The target is a DUF1822 family protein from Cyanophyceae, or possibly one domain of it: MILVVAFTPENDKEMNMLVEVRPTSGQIYLPPNLQLMALDEEGAVLMEAQTRSSNNFIQLQFSGFPGECFTVKVALGNISVSENFVI

The starting binder is a nanobody of 122 residues: QVQLQESGGGLVQAGGSLRLSCAASGSTFSIRAMGWYRQAPGKEREFVATISRGGLKFYADSVKGRFTISRDNAKNTVYLQMNSLKPEDTAVYYCAVLALLRGRGGKPSNYWGQGTQVTVSS

The site combines the target's D40–V45 loop with strand residues including L46, M47, F62 and S63. The nanobody, numbered sequentially along its chain, lays CDR2 across these strands and brings CDR3 against the loop. All structures and binding outcomes here are computed predictions, with nothing measured. Each candidate is built on and compared with the working design, the best sequence so far.

The first candidate carries G55Y, at a CDR2 glycine that only grazes target E68. This replacement is predicted to strengthen binding greatly and enters the working design. The tyrosine rests against target F65, while binder L56 loses its contact with E68. An aromatic ring probably covers hydrophobic surface that glycine cannot reach.

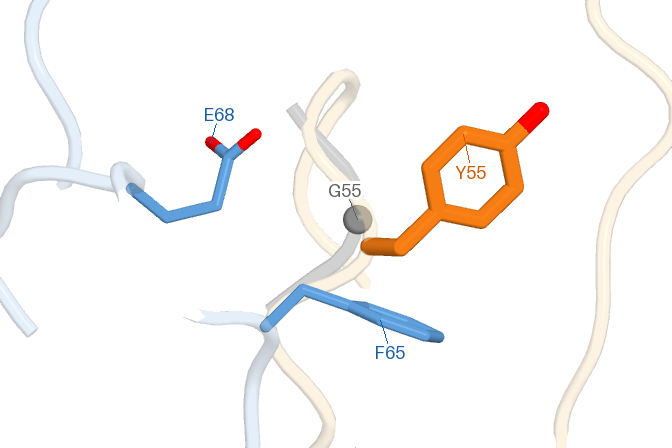
G55Y beside target F65 and E68, with old side chains in gray, new ones in orange and target residues in blue. Dashes in these pictures mark polar contacts in a single prediction; the text counts only contacts that most of the models share.

I51M/F58W alters CDR2, where I51 brushes target L46 and F58 nestles among target A38, L46, M47 and F62. The calculation strongly disfavors the pair. M51 remains marginal and W58 loses A38, although contacts with target E68 and E48 appear elsewhere. The larger indole may fit poorly, but neither replacement is tested alone.

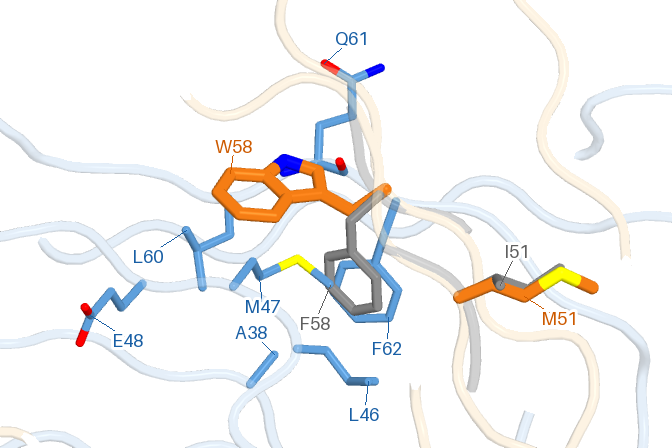
I51M/F58W with target residues including A38, L46, M47 and F62.

In F29D/G54R, binder F29 has no steady target partner and G54 lies at the fringe of target E68. Predicted binding is about the same, so the working design stands. R54 leans on E68, D29 stays uninvolved, and the pose shifts. Binder R32 gains salt bridges to target D40 and E42, while binder R53 releases E42 and T50 loses its hydrogen bond to target L46. The gains and losses may cancel.

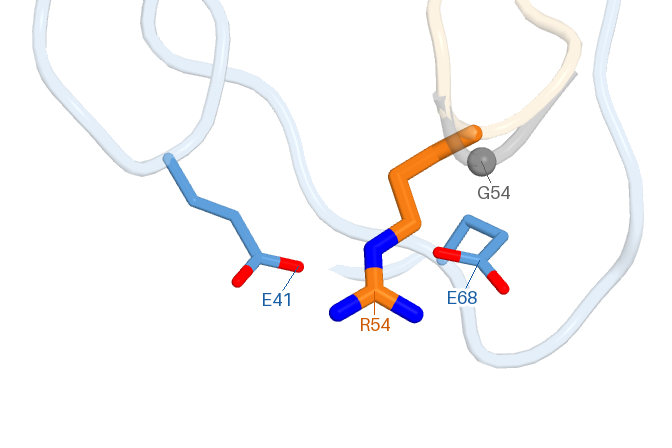
G54R near target E41 and E68.

K57H/F58L replaces the binder's F58 ring together with K57, which forms a salt bridge to target E14 and a backbone hydrogen bond with target S63. Binding is predicted to weaken sharply. H57 keeps the backbone bond and touches S63, but the salt bridge goes, and L58 no longer reaches target A38. Lost charge and poorer filling could both contribute.

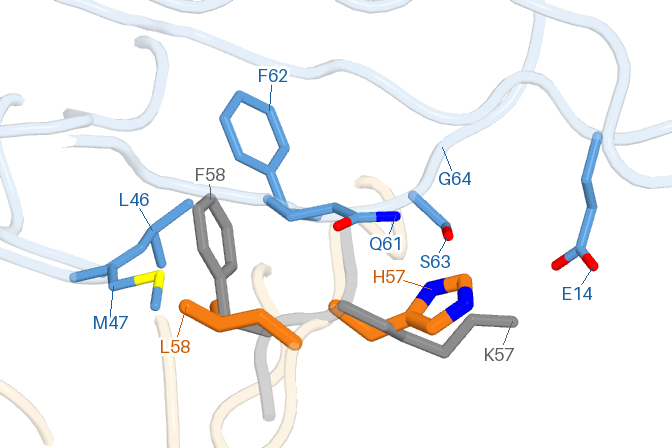
K57H/F58L with target residues including E14, L46, M47, F62 and S63.

L98I reshapes a CDR3 leucine that lies against target L46. The calculation is essentially indifferent, and leucine is retained. I98 touches target A44 instead, apparently trading one small hydrophobic contact for another of similar worth.

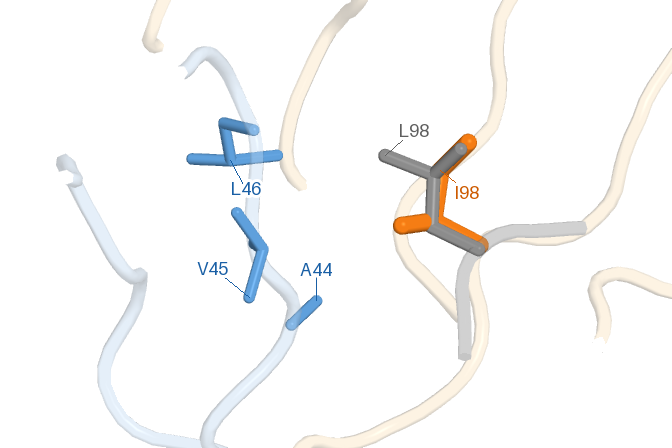
L98I beside target A44, V45 and L46.

K57L changes only the binder lysine that pairs with target E14 and S63. It is predicted to weaken binding. The backbone bond to S63 survives, as it needs no particular side chain, but leucine cannot form the salt bridge. With no other contact changing, the charge pair with E14 is the likely loss.

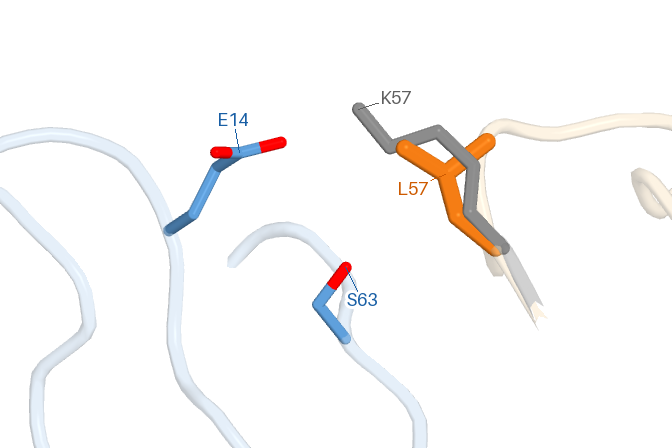
K57L near target E14 and S63.

F58Y adds a hydroxyl to the binder ring seated among target A38, L46, M47 and F62. The candidate is strongly disfavored by the calculation. No reliable pose emerges, so its contacts cannot be read. A plausible reason is that burying a hydroxyl in this nonpolar patch strips it of water without supplying a hydrogen-bond partner.

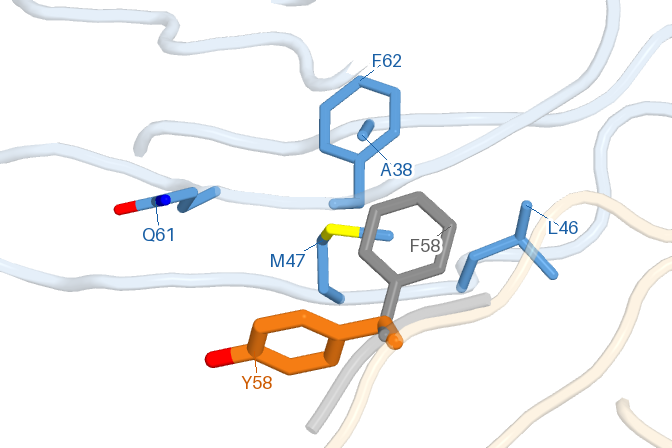
F58Y with target A38, L46, M47, Q61 and F62.

A99V enlarges a CDR3 alanine that skims target G43, A44 and V45. Predicted binding falls steeply. V99 finds no steady contact, and binder R53 and L100 both stop packing against target E42. The branched side chain may disturb how CDR3 lies along the target loop.

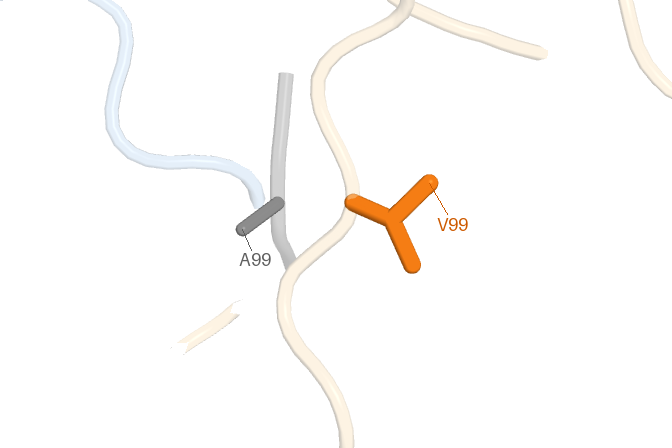
A99V, with no target residue close enough to be drawn.

F58Y/A99Y puts tyrosine at both the binder ring facing target L46 and M47 and the alanine beside the target loop. The calculation disfavors it heavily and yields no trustworthy pose. Since F58Y does the same alone, this candidate says little about Y99.

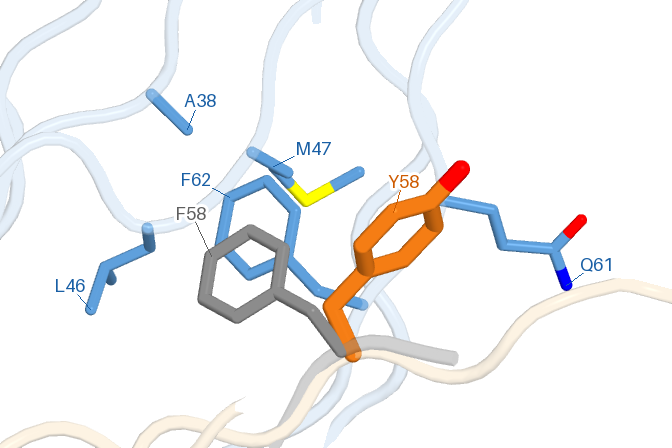
F58Y from this pair, with target A38, L46, M47, Q61 and F62.

L100F exchanges a CDR3 leucine lying along target E42, G43 and A44 for an aromatic residue. This is predicted to weaken binding greatly. Phenylalanine touches the same target residues, so the contacts do not explain the result. Keeping the same neighbors is no guarantee of an equally good fit.

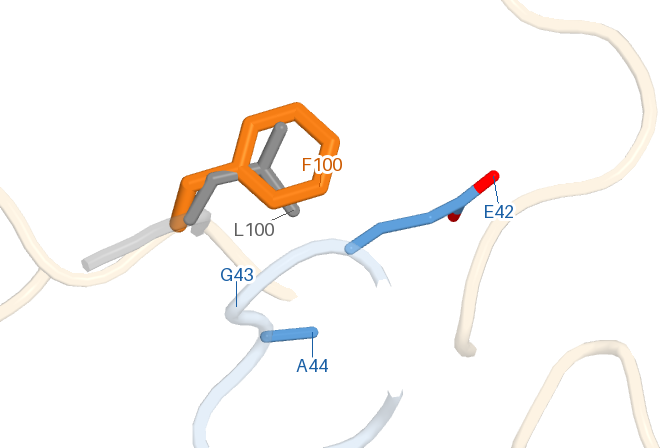
L100F beside target E42, G43 and A44.

L56N/L101I involves both contact loops. In the working design, binder L56 touches target L46 and F62, while binder L101 meets target L39 and V45 and bonds through its backbone to G43. The pair is strongly disfavored by the calculation, and its pose is uncertain. A polar amide may suit the hydrophobic surroundings of position 56 poorly, though I101 could also be responsible.

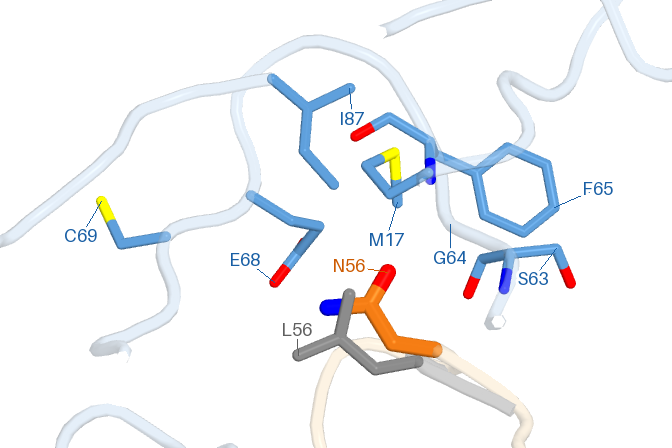
L56N laid onto the earlier design's pose, near target residues including M17, F65, E68 and I87.

T50L replaces a CDR2 threonine that touches target L46 and hydrogen-bonds to its backbone. It is predicted to strengthen binding and joins G55Y in the working design. Leucine gives up the hydrogen bond and settles against target M47, and the pose shifts. Binder R32 now meets target E42 and A44, and binder K107 forms a salt bridge with target E48, while binder R53 and L100 let go of E42. The gain may come from the nonpolar contact with M47, the new seating, or both.

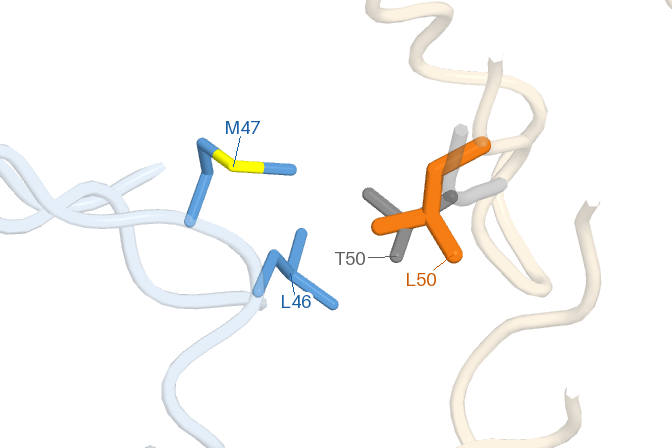
T50L beside target L46 and M47.

K57Y places an aromatic ring where the binder lysine still pairs with target E14 and the backbone of S63. Binding is predicted to weaken greatly, and no dependable pose is found. Loss of the positive charge is again a likely cause, perhaps compounded by the ring's bulk.

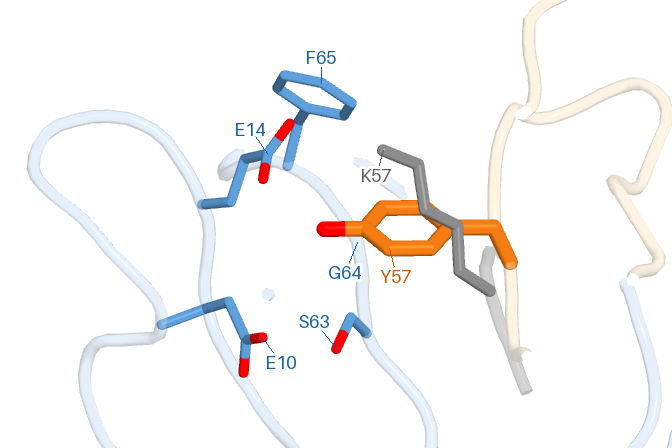
K57Y with target E10, E14, S63, G64 and F65.

F58Y is next tried in the design containing L50, where binder F58 still sits among target A38, L46, M47 and F62. The calculation again strongly disfavors it and cannot place the binder with confidence. The shifted pose appears to make this patch no more hospitable to a hydroxyl.

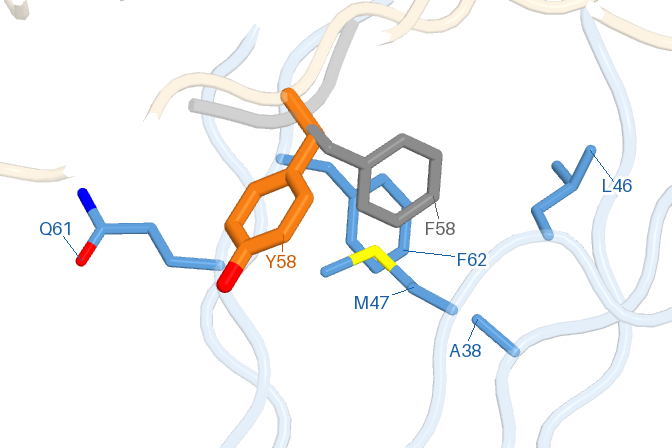
F58Y with target residues including A38, L46, M47 and F62.

L101D puts a charge on a CDR3 position that, since the pose shifted, has no steady target contact. Predicted binding is essentially unchanged, and the replacement is not kept. Aspartate is equally unengaged, although binder L50 picks up target L46. Even a drastic chemical change can apparently be neutral once a residue has left the interface.

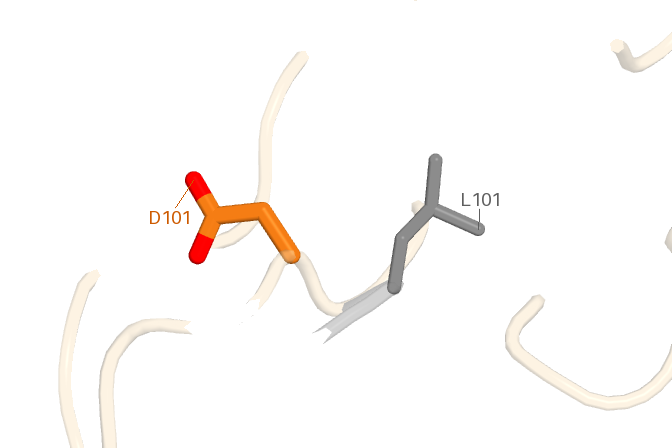
L101D, with no target residue near enough to be drawn.

L50T/L56E restores threonine where binder L50 meets target M47, and introduces an acid where binder L56 lies against target F62 and E68. The predicted weakening is large, with no reliable pose. Reversing T50L presumably costs something, and glutamate may be repelled by E68, but their shares cannot be separated.

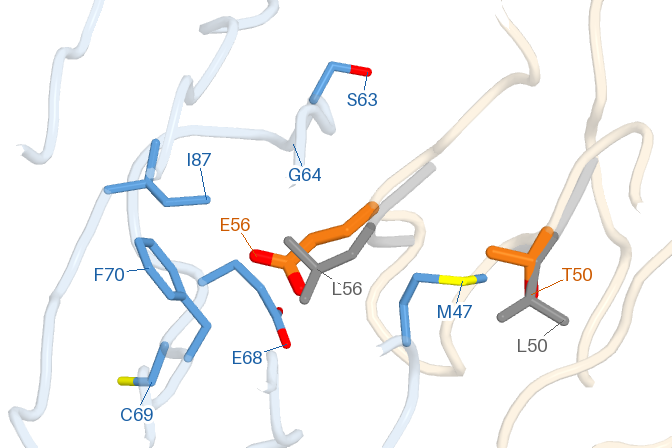
L50T/L56E laid onto the earlier design's pose, near target residues including M47, E68, F70 and I87.

L56I moves the branch point of that same binder leucine beside target F62 and E68. The calculation shows no real preference, so L56 stays. Isoleucine keeps F62 and trades E68 for target I87, while binder K107 loses its salt bridge to target E48. Set beside the asparagine and glutamate candidates, this suggests that hydrophobic character matters more here than exact shape.

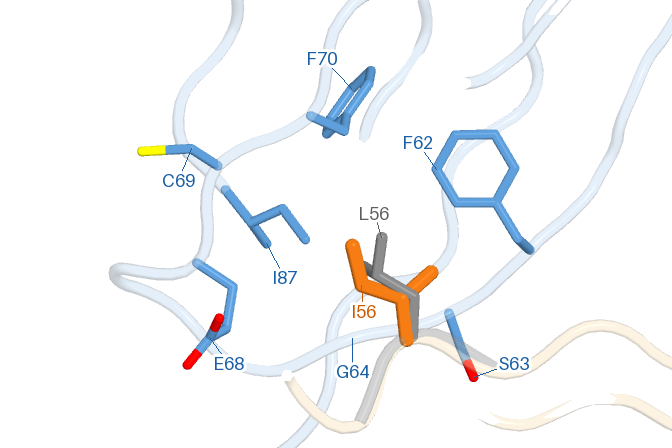
L56I with target residues including F62, E68 and I87.

R32N/Y55G replaces a CDR1 arginine, which now forms salt bridges with target D40 and E42 and touches A44, along with the binder tyrosine on target F65. The candidate is heavily disfavored by the calculation and has no well-defined pose. Removing the ring undoes an earlier large gain, and asparagine cannot form salt bridges, but the cost of R32N alone is unknown.

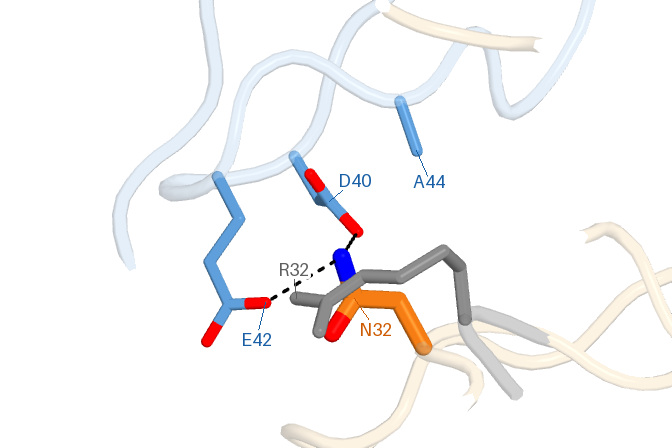
R32N near target D40, E42 and A44.

L50W/L100I changes the binder leucine on target M47 and a CDR3 leucine that by now only brushes target A44. The pair is favored by the calculation and becomes the working design. W50 keeps M47 and hydrogen-bonds to the backbone of target L46, while I100 has no steady contact. Binder R53 regains its salt bridge to target E42, although binder L98, K107 and P108 lose contacts. Tryptophan plausibly combines leucine's nonpolar surface with threonine's ability to donate a hydrogen bond, but neither replacement can be credited alone.

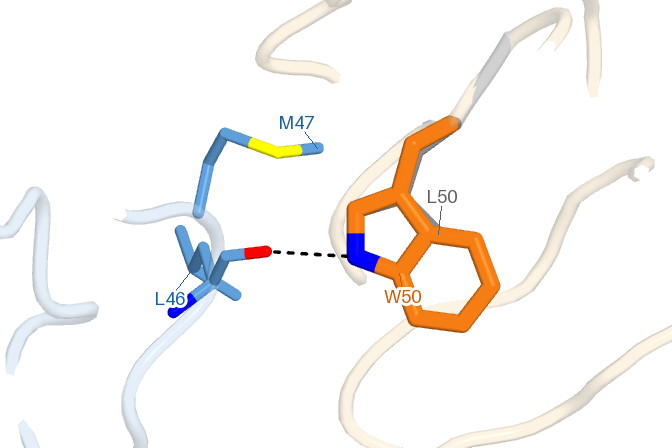
L50W beside target L46 and M47.

The best design overall is T50W/G55Y/L100I relative to the start, with a confidently modelled interface and much stronger predicted binding: QVQLQESGGGLVQAGGSLRLSCAASGSTFSIRAMGWYRQAPGKEREFVAWISRGYLKFYADSVKGRFTISRDNAKNTVYLQMNSLKPEDTAVYYCAVLAILRGRGGKPSNYWGQGTQVTVSS

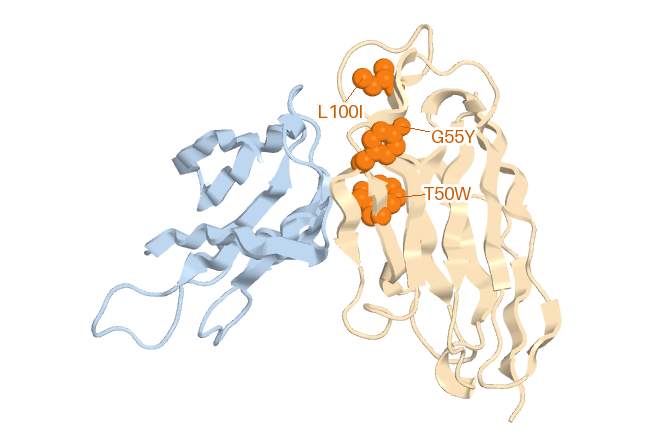
The final complex, with the target in pale blue, the binder in pale orange and side chains that differ from the start as orange spheres.

Against this target, the predictions favor an interface carried mainly by CDR2. Binder position 58 is best served by phenylalanine on the hydrophobic patch of target A38, L46, M47 and F62. Tyrosine at 55 covers target F65 and gives the largest predicted gain of any single replacement. Position 50 favors a larger hydrophobic side chain on target M47, with tryptophan also bonding to the L46 backbone, and position 56 accepts leucine or isoleucine. Around this core, positive charges meet the target's acids: binder K57 pairs with E14, R32 with D40 and E42, and R53 with E42, although only the lysine is tested alone.

The predictions argue against adding a hydroxyl at binder position 58, removing the charge at 57 and, at least in the earlier pose, adding bulk at 99 or 100. Resizing the side chain at 58 or making 56 polar also looks unfavorable, though that evidence comes from paired replacements. Little is expected from changing a residue with no steady target contact, such as binder L101 in the later pose.